# Point mutations in a minibinder against a Nitrososphaera universal stress protein

The target was a universal stress protein from Nitrososphaera sp.

Target sequence: MFSRILVGVDGSECARRAFDAAAELARASNASLVVLCVVQPPMLVGQRKETAARFVRILEREAKMILADYAHEADRKDVKAETRLAKGHPAKVILETAHAEEADLVVVGSRGRGGVKGMLLGSVSSAVVQNSKVPVLVVK

Starting minibinder sequence: SLTLQEAKDFLQDTFTVNVELKEKFDRLMAMPGSARNIKEIMELADQMGRNRHRMKVLRAVIEEHEAQQ

Co-folded model of the target and the binder:
Amino acid sequence: MFSRILVGVDGSECARRAFDAAAELARASNASLVVLCVVQPPMLVGQRKETAARFVRILEREAKMILADYAHEADRKDVKAETRLAKGHPAKVILETAHAEEADLVVVGSRGRGGVKGMLLGSVSSAVVQNSKVPVLVVK
Amino acid sequence: SLTLQEAKDFLQDTFTVNVELKEKFDRLMAMPGSARNIKEIMELADQMGRNRHRMKVLRAVIEEHEAQQ
Repeated sequence: MFSRILVGVDGSECARRAFDAAAELARASNASLVVLCVVQPPMLVGQRKETAARFVRILEREAKMILADYAHEADRKDVKAETRLAKGHPAKVILETAHAEEADLVVVGSRGRGGVKGMLLGSVSSAVVQNSKVPVLVVK
Repeated sequence: SLTLQEAKDFLQDTFTVNVELKEKFDRLMAMPGSARNIKEIMELADQMGRNRHRMKVLRAVIEEHEAQQ
């Protein structure tokens, strides 16, 4: 079935549903789970690099707390899970991490914190589906 | 960590950016369907969503500073 599943999370409700599905599949397949959170640095006009870097560290701290919560949930479900925090463009980082981790399934929410009414996918899930070399599970 | 003033400045800047993004989003959504740039629309929506979250984080930082006064 699957042996190593990567799930991308961003703190949204859609990402929580994606995690739940990925964890259930990992448990059913006796697979390991990698939980990835990607911090996208803001492109703030007029901000100094040092001040922007301090804000990125606040976002990273939040991401670490999100990942810790998911790690605890995976442990409660008896799923072997590892967490990853990375910076960059979410779709690119997800695809690169899936390759580096030798994941044989990528799981993403259909949309992240944004969304367009009437559209099935957001920009991240669409890019992951289009460019993944392994199966992708998109969770609504 | 951010100072109170830095957090307020970031919040205002992020809000201003989101107003501009919303205006562009609305213009693109008003175009005829086959003329729409769907990738750009999806990217704008994602950017606005991320900025809403960043503003929530910045408001929490401001509240923390004000609770210490």

All structures and outcomes described here were predicted computationally, and none has been tested by experiment.

## 1. Candidate L2I

L2I came out behind the starting design in the prediction. In the binder's N-terminal loop, L2 had rested against target F55 and I58, whereas isoleucine reached only I58. Binder S1 also lost its backbone hydrogen bond to target R54, and binder V57 its contact with target L59. Branching closer to the backbone probably left the side chain less able to cover this hydrophobic patch.

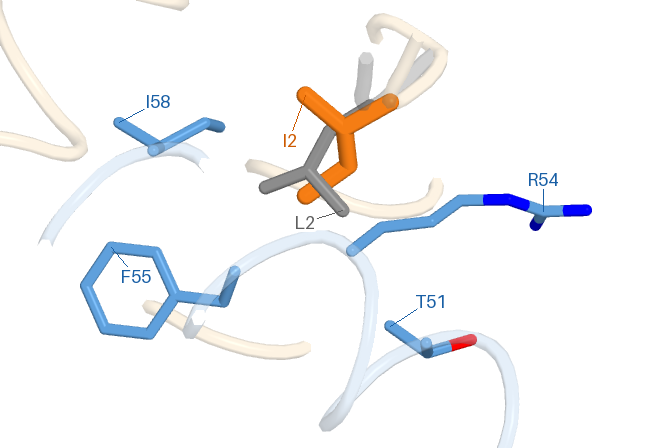
L2I beside target T51, R54, F55 and I58, with the old side chain in gray, the new one in orange and target residues in blue. Throughout, dashed lines are the polar contacts of just the one model drawn; the text goes by what most predictions agree on, which may be fewer bonds.

## 2. Candidate G49W

With G49W, in the binder's second helix, the modelled interface deteriorated. Glycine had only grazed target R113 and G114, and tryptophan found no stable partner. Binder I38 and M42 also parted from target M119 and G122, respectively. The large ring may have been hard to accommodate so near the target loop.

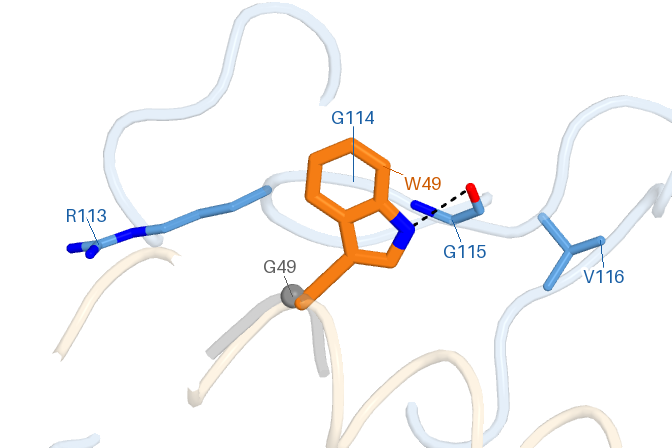
G49W with target R113, G114, G115 and V116.

## 3. Candidate D46L

D46L was predicted to diminish binding. From the second helix, the aspartate had hydrogen-bonded to both the side chain and backbone of target S123. Leucine could only pack against S123 and V124, and binder H53 lost its hydrogen bond to target R113. New hydrogen bonds from binder E43 to target H89 and S123, and from binder Q47 to target Q40, apparently did not compensate.

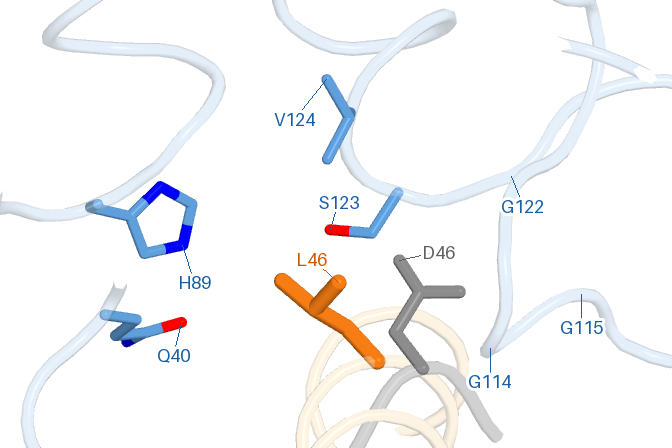
D46L among target residues including Q40, H89, S123 and V124.

## 4. Candidate F25L

F25L left the prediction essentially unchanged, and the starting design was retained. The phenylalanine, in the first helix, had lain against target V116, while the smaller leucine made no lasting contact. Elsewhere, binder L2 picked up target T51. The aromatic contact with V116 therefore seemed dispensable.

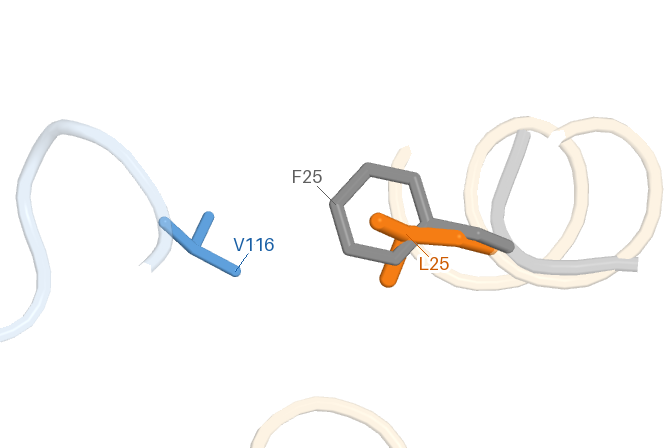
F25L next to target V116.

## 5. Candidate L58I

A predicted loss followed from L58I, in the second helix. Both leucine and isoleucine packed against target F55, so the contacts did not explain the difference. Isoleucine's lower helix propensity, or a poorer fit of its shape to the ring, could have contributed.

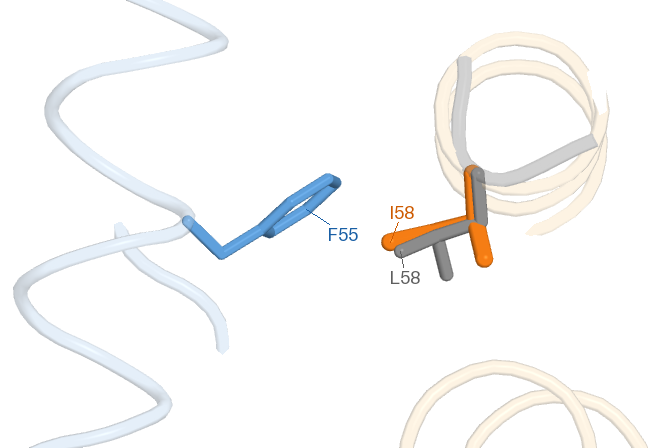
L58I and target F55.

## 6. Candidate M29I

M29I came out level with the best design so far and was not kept. Methionine in the first helix had just brushed target V116, and isoleucine had no consistent contact. Binder E6 gained a hydrogen bond to target T51, without evident benefit. Position 29 appeared to lie at the margin of the interface.

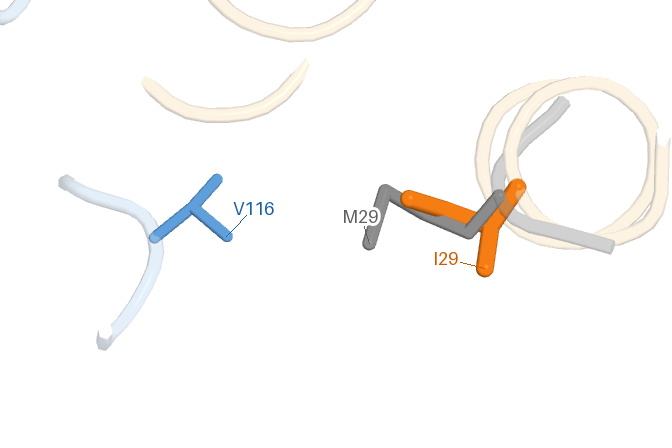
M29I near target V116.

## 7. Candidate D46V

The modelled interface deteriorated sharply with D46V. Valine sat against target G122 and S123 but could not reproduce the aspartate's hydrogen bonds, and a new contact between binder A45 and target V116 did not offset this. As with leucine, the missing polar group was the likely cause. Valine's shorter reach and weaker preference for helices might account for the larger penalty.

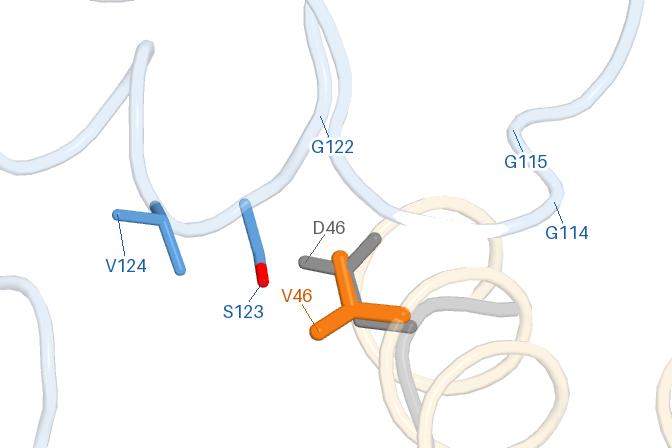
D46V with target G114, G115, G122, S123 and V124.

## 8. Candidate L2Q

L2Q fell behind in the prediction. Glutamine gave up leucine's packing on target F55 and I58 and made only glancing contact with target R54. Binder S1 again lost its hydrogen bond, and binder E6 and F10 separated from target T51 and Q47, respectively. Binder R54 and V57 gained contacts with target L59 and E62, respectively. Together with L2I, this suggested that leucine's shape and hydrophobicity both helped to seat the N-terminus.

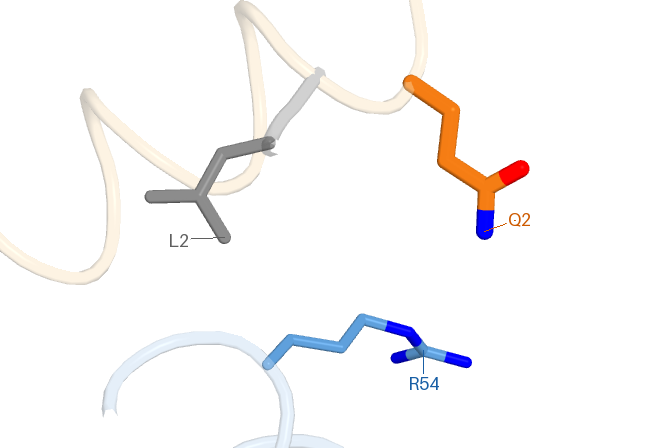
L2Q near target R54, with the old binder laid onto the new pose.

## 9. Candidate F10M

F10M was predicted to boost binding and became the best design so far. In the first helix, phenylalanine had packed against target L44, Q47, T51, A52 and F55. Methionine kept all of these except A52, and binder H53 stopped packing against target E62. Because contacts were only lost, they did not account for the gain. A flexible hydrophobic chain may simply have fitted between the target's loop and helix more comfortably than a rigid ring.

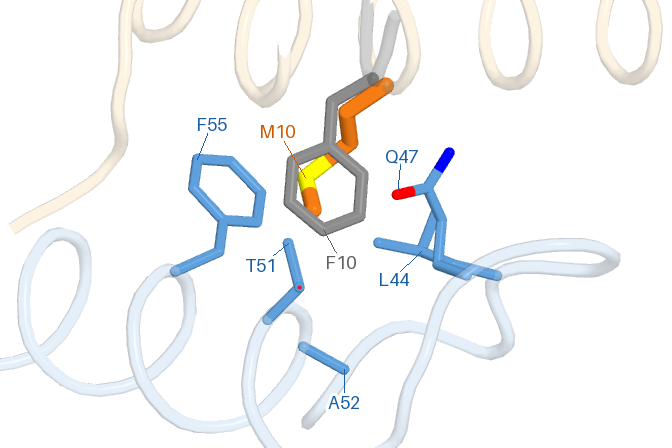
F10M among target L44, Q47, T51, A52 and F55.

## 10. Candidate D46P

D46P, made on the F10M design, produced a large predicted loss. The hydrogen bonds to target S123 disappeared, leaving proline in only faint contact with target G114 and S123. Binder I38 and M42 also drew away from target M119 and G122. Like leucine and valine, proline offered no side-chain acceptor, and its lack of a backbone NH may also have disturbed the second helix.

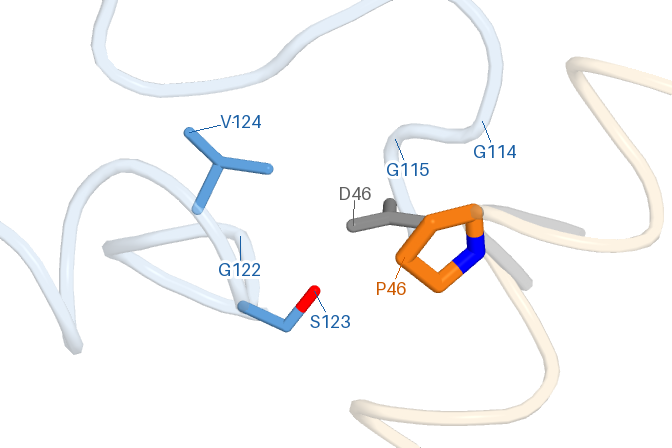
D46P alongside target G114, G115, G122, S123 and V124.

## 11. Candidate E43T

E43T made no appreciable difference to the prediction and was set aside. Glutamate and threonine alike only skimmed target S123 from the second helix. Binder D46 gained packing against S123, and binder R52 a hydrogen bond to the backbone of target R113. The charge at position 43 seemed to contribute little.

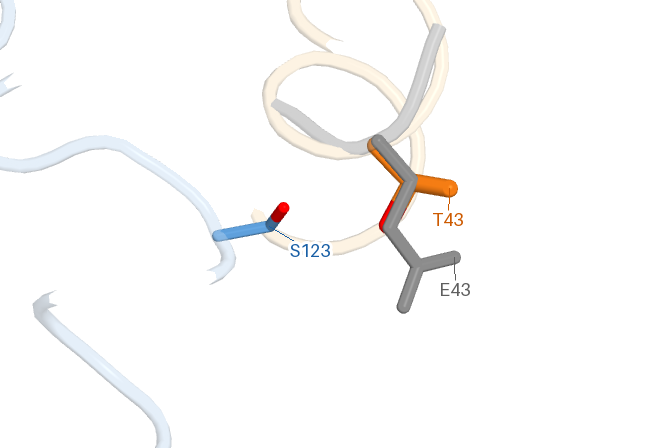
E43T beside target S123.

## 12. Candidate V57Y

V57Y came out far behind in the prediction. Valine in the second helix had nestled against target F55 and L59. The variant could not be placed on the target with confidence, so no contacts could be assigned to tyrosine. Its ring was plausibly too large for a space suited to a compact hydrophobic side chain.

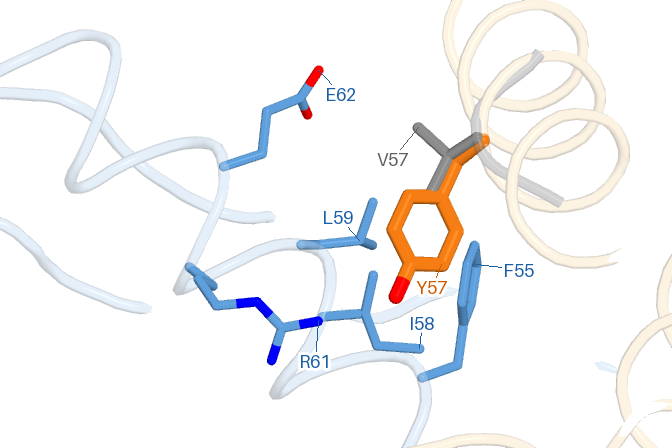
V57Y with target F55, I58, L59, R61 and E62, the variant being laid onto the earlier design's pose.

## 13. Candidate H53Q

Predicted binding diminished with H53Q. The histidine, in the second helix, had hydrogen-bonded to both target E62 and R113, whereas glutamine retained only the packing against R113. Although both side chains can donate and accept hydrogen bonds, the rigid imidazole probably had the better geometry for bridging these oppositely charged residues.

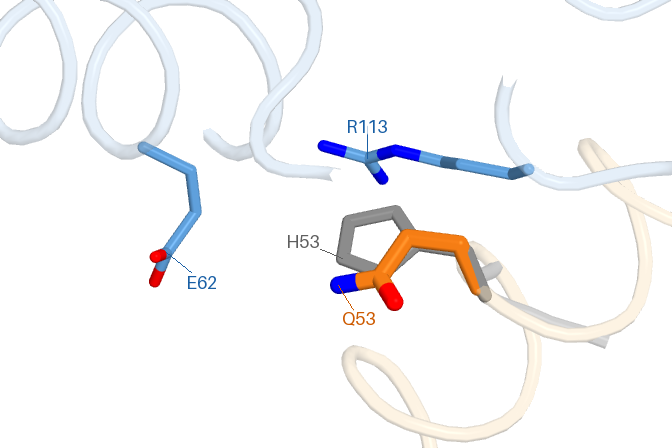
H53Q with target E62 and R113.

## 14. Candidate A45P

A45P was neutral in the prediction and was not carried forward. Alanine in the second helix had touched target G115, and proline leaned on V116 instead. Binder E43 gained packing against target S123, while binder F25, I38 and M42 lost target V116, M119 and G122, respectively. Such tolerance was surprising for a helical proline. It suggested that the M119 and G122 contacts, also lost with G49W and D46P, did not alone explain those outcomes.

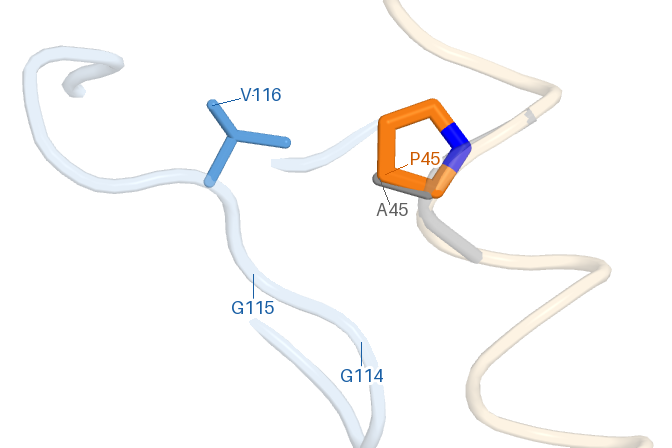
A45P near target G114, G115 and V116.

## 15. Candidate L58P

L58P was predicted to diminish binding severely. Leucine had packed against target F55, and with proline no reliable binding arrangement emerged. The mutation removed much of the hydrophobic side chain and may have distorted the helix beside V57. Unlike position 45, this site accepted neither proline nor even leucine's isomer, which pointed to a demanding fit around F55.

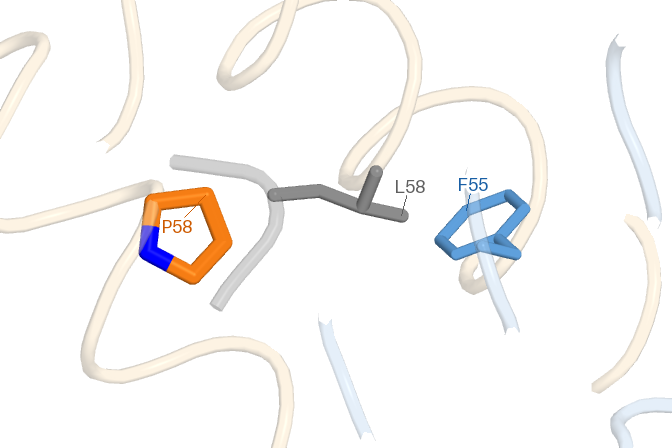
L58P next to target F55.

## 16. Candidate R54Y

The modelled interface improved with R54Y, and F10M+R54Y became the best design so far. From the binder's second helix, arginine had hydrogen-bonded to the backbone of target Q40 and packed against target P42 and F55. Tyrosine preserved all of this and reached target L59 as well, while binder H53 regained its packing against target E62. An aromatic ring tipped with a hydroxyl probably suited this largely hydrophobic site, satisfying the backbone without bringing in a charge.

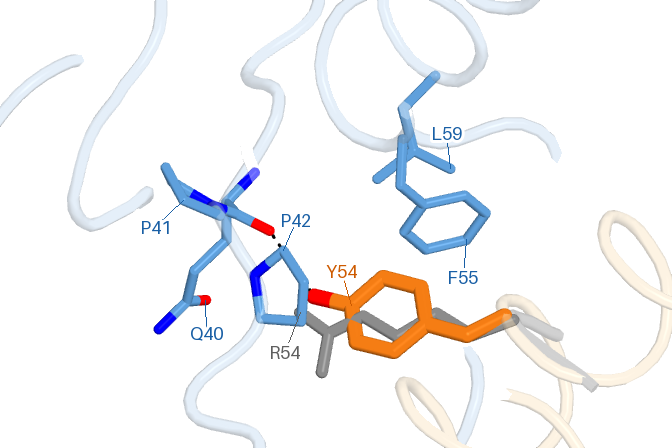
R54Y among target Q40, P41, P42, F55 and L59.

## 17. Candidate M42V

The prediction for M42V was on a par with the best design so far, which stayed unchanged. Valine packed against target G122 and S123 from the second helix, as methionine had done. Binder I41 and A45 gained contacts with target V116 and G115, respectively. A long side chain did not appear necessary here.

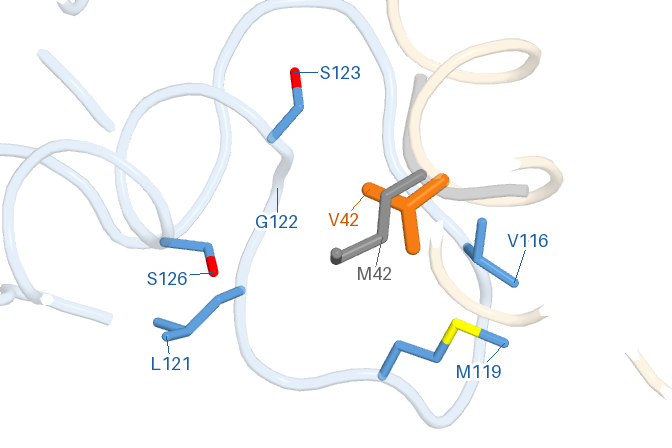
M42V with target residues including M119, G122 and S123.

## 18. Candidate D13E

D13E gave a predicted gain and was added to the best design so far. The aspartate in the first helix had hydrogen-bonded only to target Q47. Glutamate kept that bond, formed others to the backbone of target V45 and G46, and packed against target L44. With the charge unchanged, the benefit most likely came from the extra methylene, which brought the carboxylate within reach of the loop's backbone NH groups.

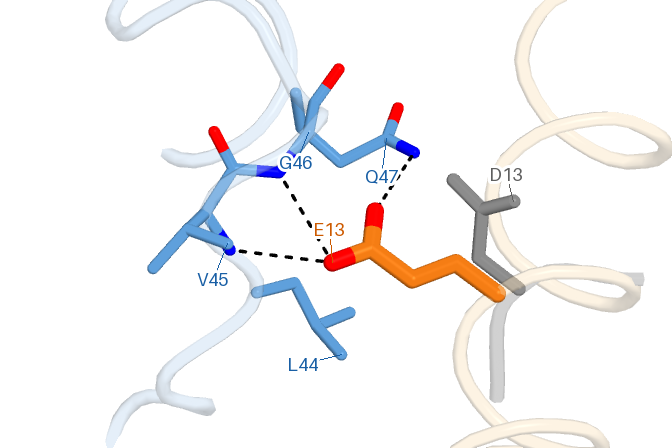
D13E beside target L44, V45, G46 and Q47.

## 19. Candidate R52E

R52E neither boosted nor diminished predicted binding noticeably, and it was not adopted. Arginine in the second helix had hydrogen-bonded to the backbone of target R113, whereas glutamate had no persistent partner. Binder E13 gained packing against target G46. That even a charge reversal was tolerated implied that the arginine's bond mattered little.

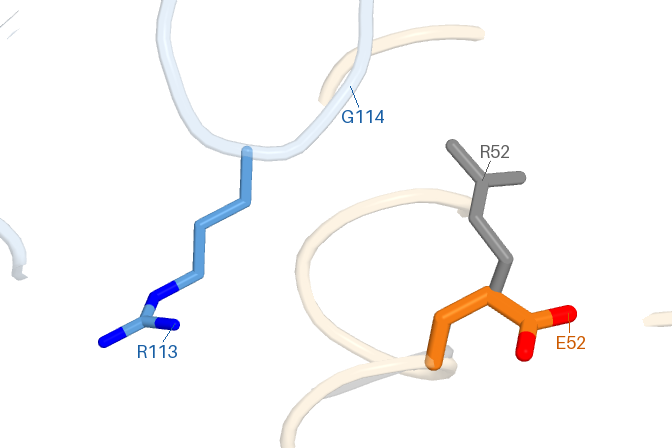
R52E near target R113 and G114.

## The final design and what the target favored

The best design overall was F10M+R54Y+D13E, which came out far ahead of the starting design in the prediction and had a confidently modelled interface.

Final sequence: SLTLQEAKDMLQETFTVNVELKEKFDRLMAMPGSARNIKEIMELADQMGRNRHYMKVLRAVIEEHEAQQ

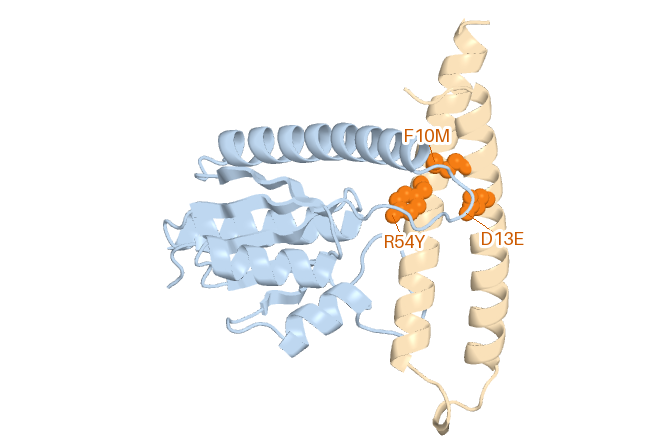
The whole final complex, with the target in pale blue, the binder in pale orange and the side chains that differ from the start as orange spheres.

The predictions favored close hydrophobic packing around target F55 and its neighbors T51, I58 and L59. On the binder, this meant leucine at positions 2 and 58, methionine over phenylalanine at 10, compact valine at 57, and tyrosine over arginine at 54, where one side chain supplied both packing and a hydrogen bond to the target's Q40 backbone.

Around this patch, they favored polar groups of suitable reach and geometry: binder E13 for the target's V45–Q47 loop, binder D46 for target S123, and binder H53 beside target E62 and R113. Binder positions 25, 29, 42, 43, 45 and 52 each tolerated the one mutation tried, without gain. The contacts of binder E6 with target R54 and of binder R50 with target Q40 were present in the final model, but neither binder residue was mutated.

The predictions argued against nonpolar replacements for binder D46, bulky aromatics at 49 or 57, isoleucine at 2 or 58, glutamine at 2 or 53, and proline at 46 or 58.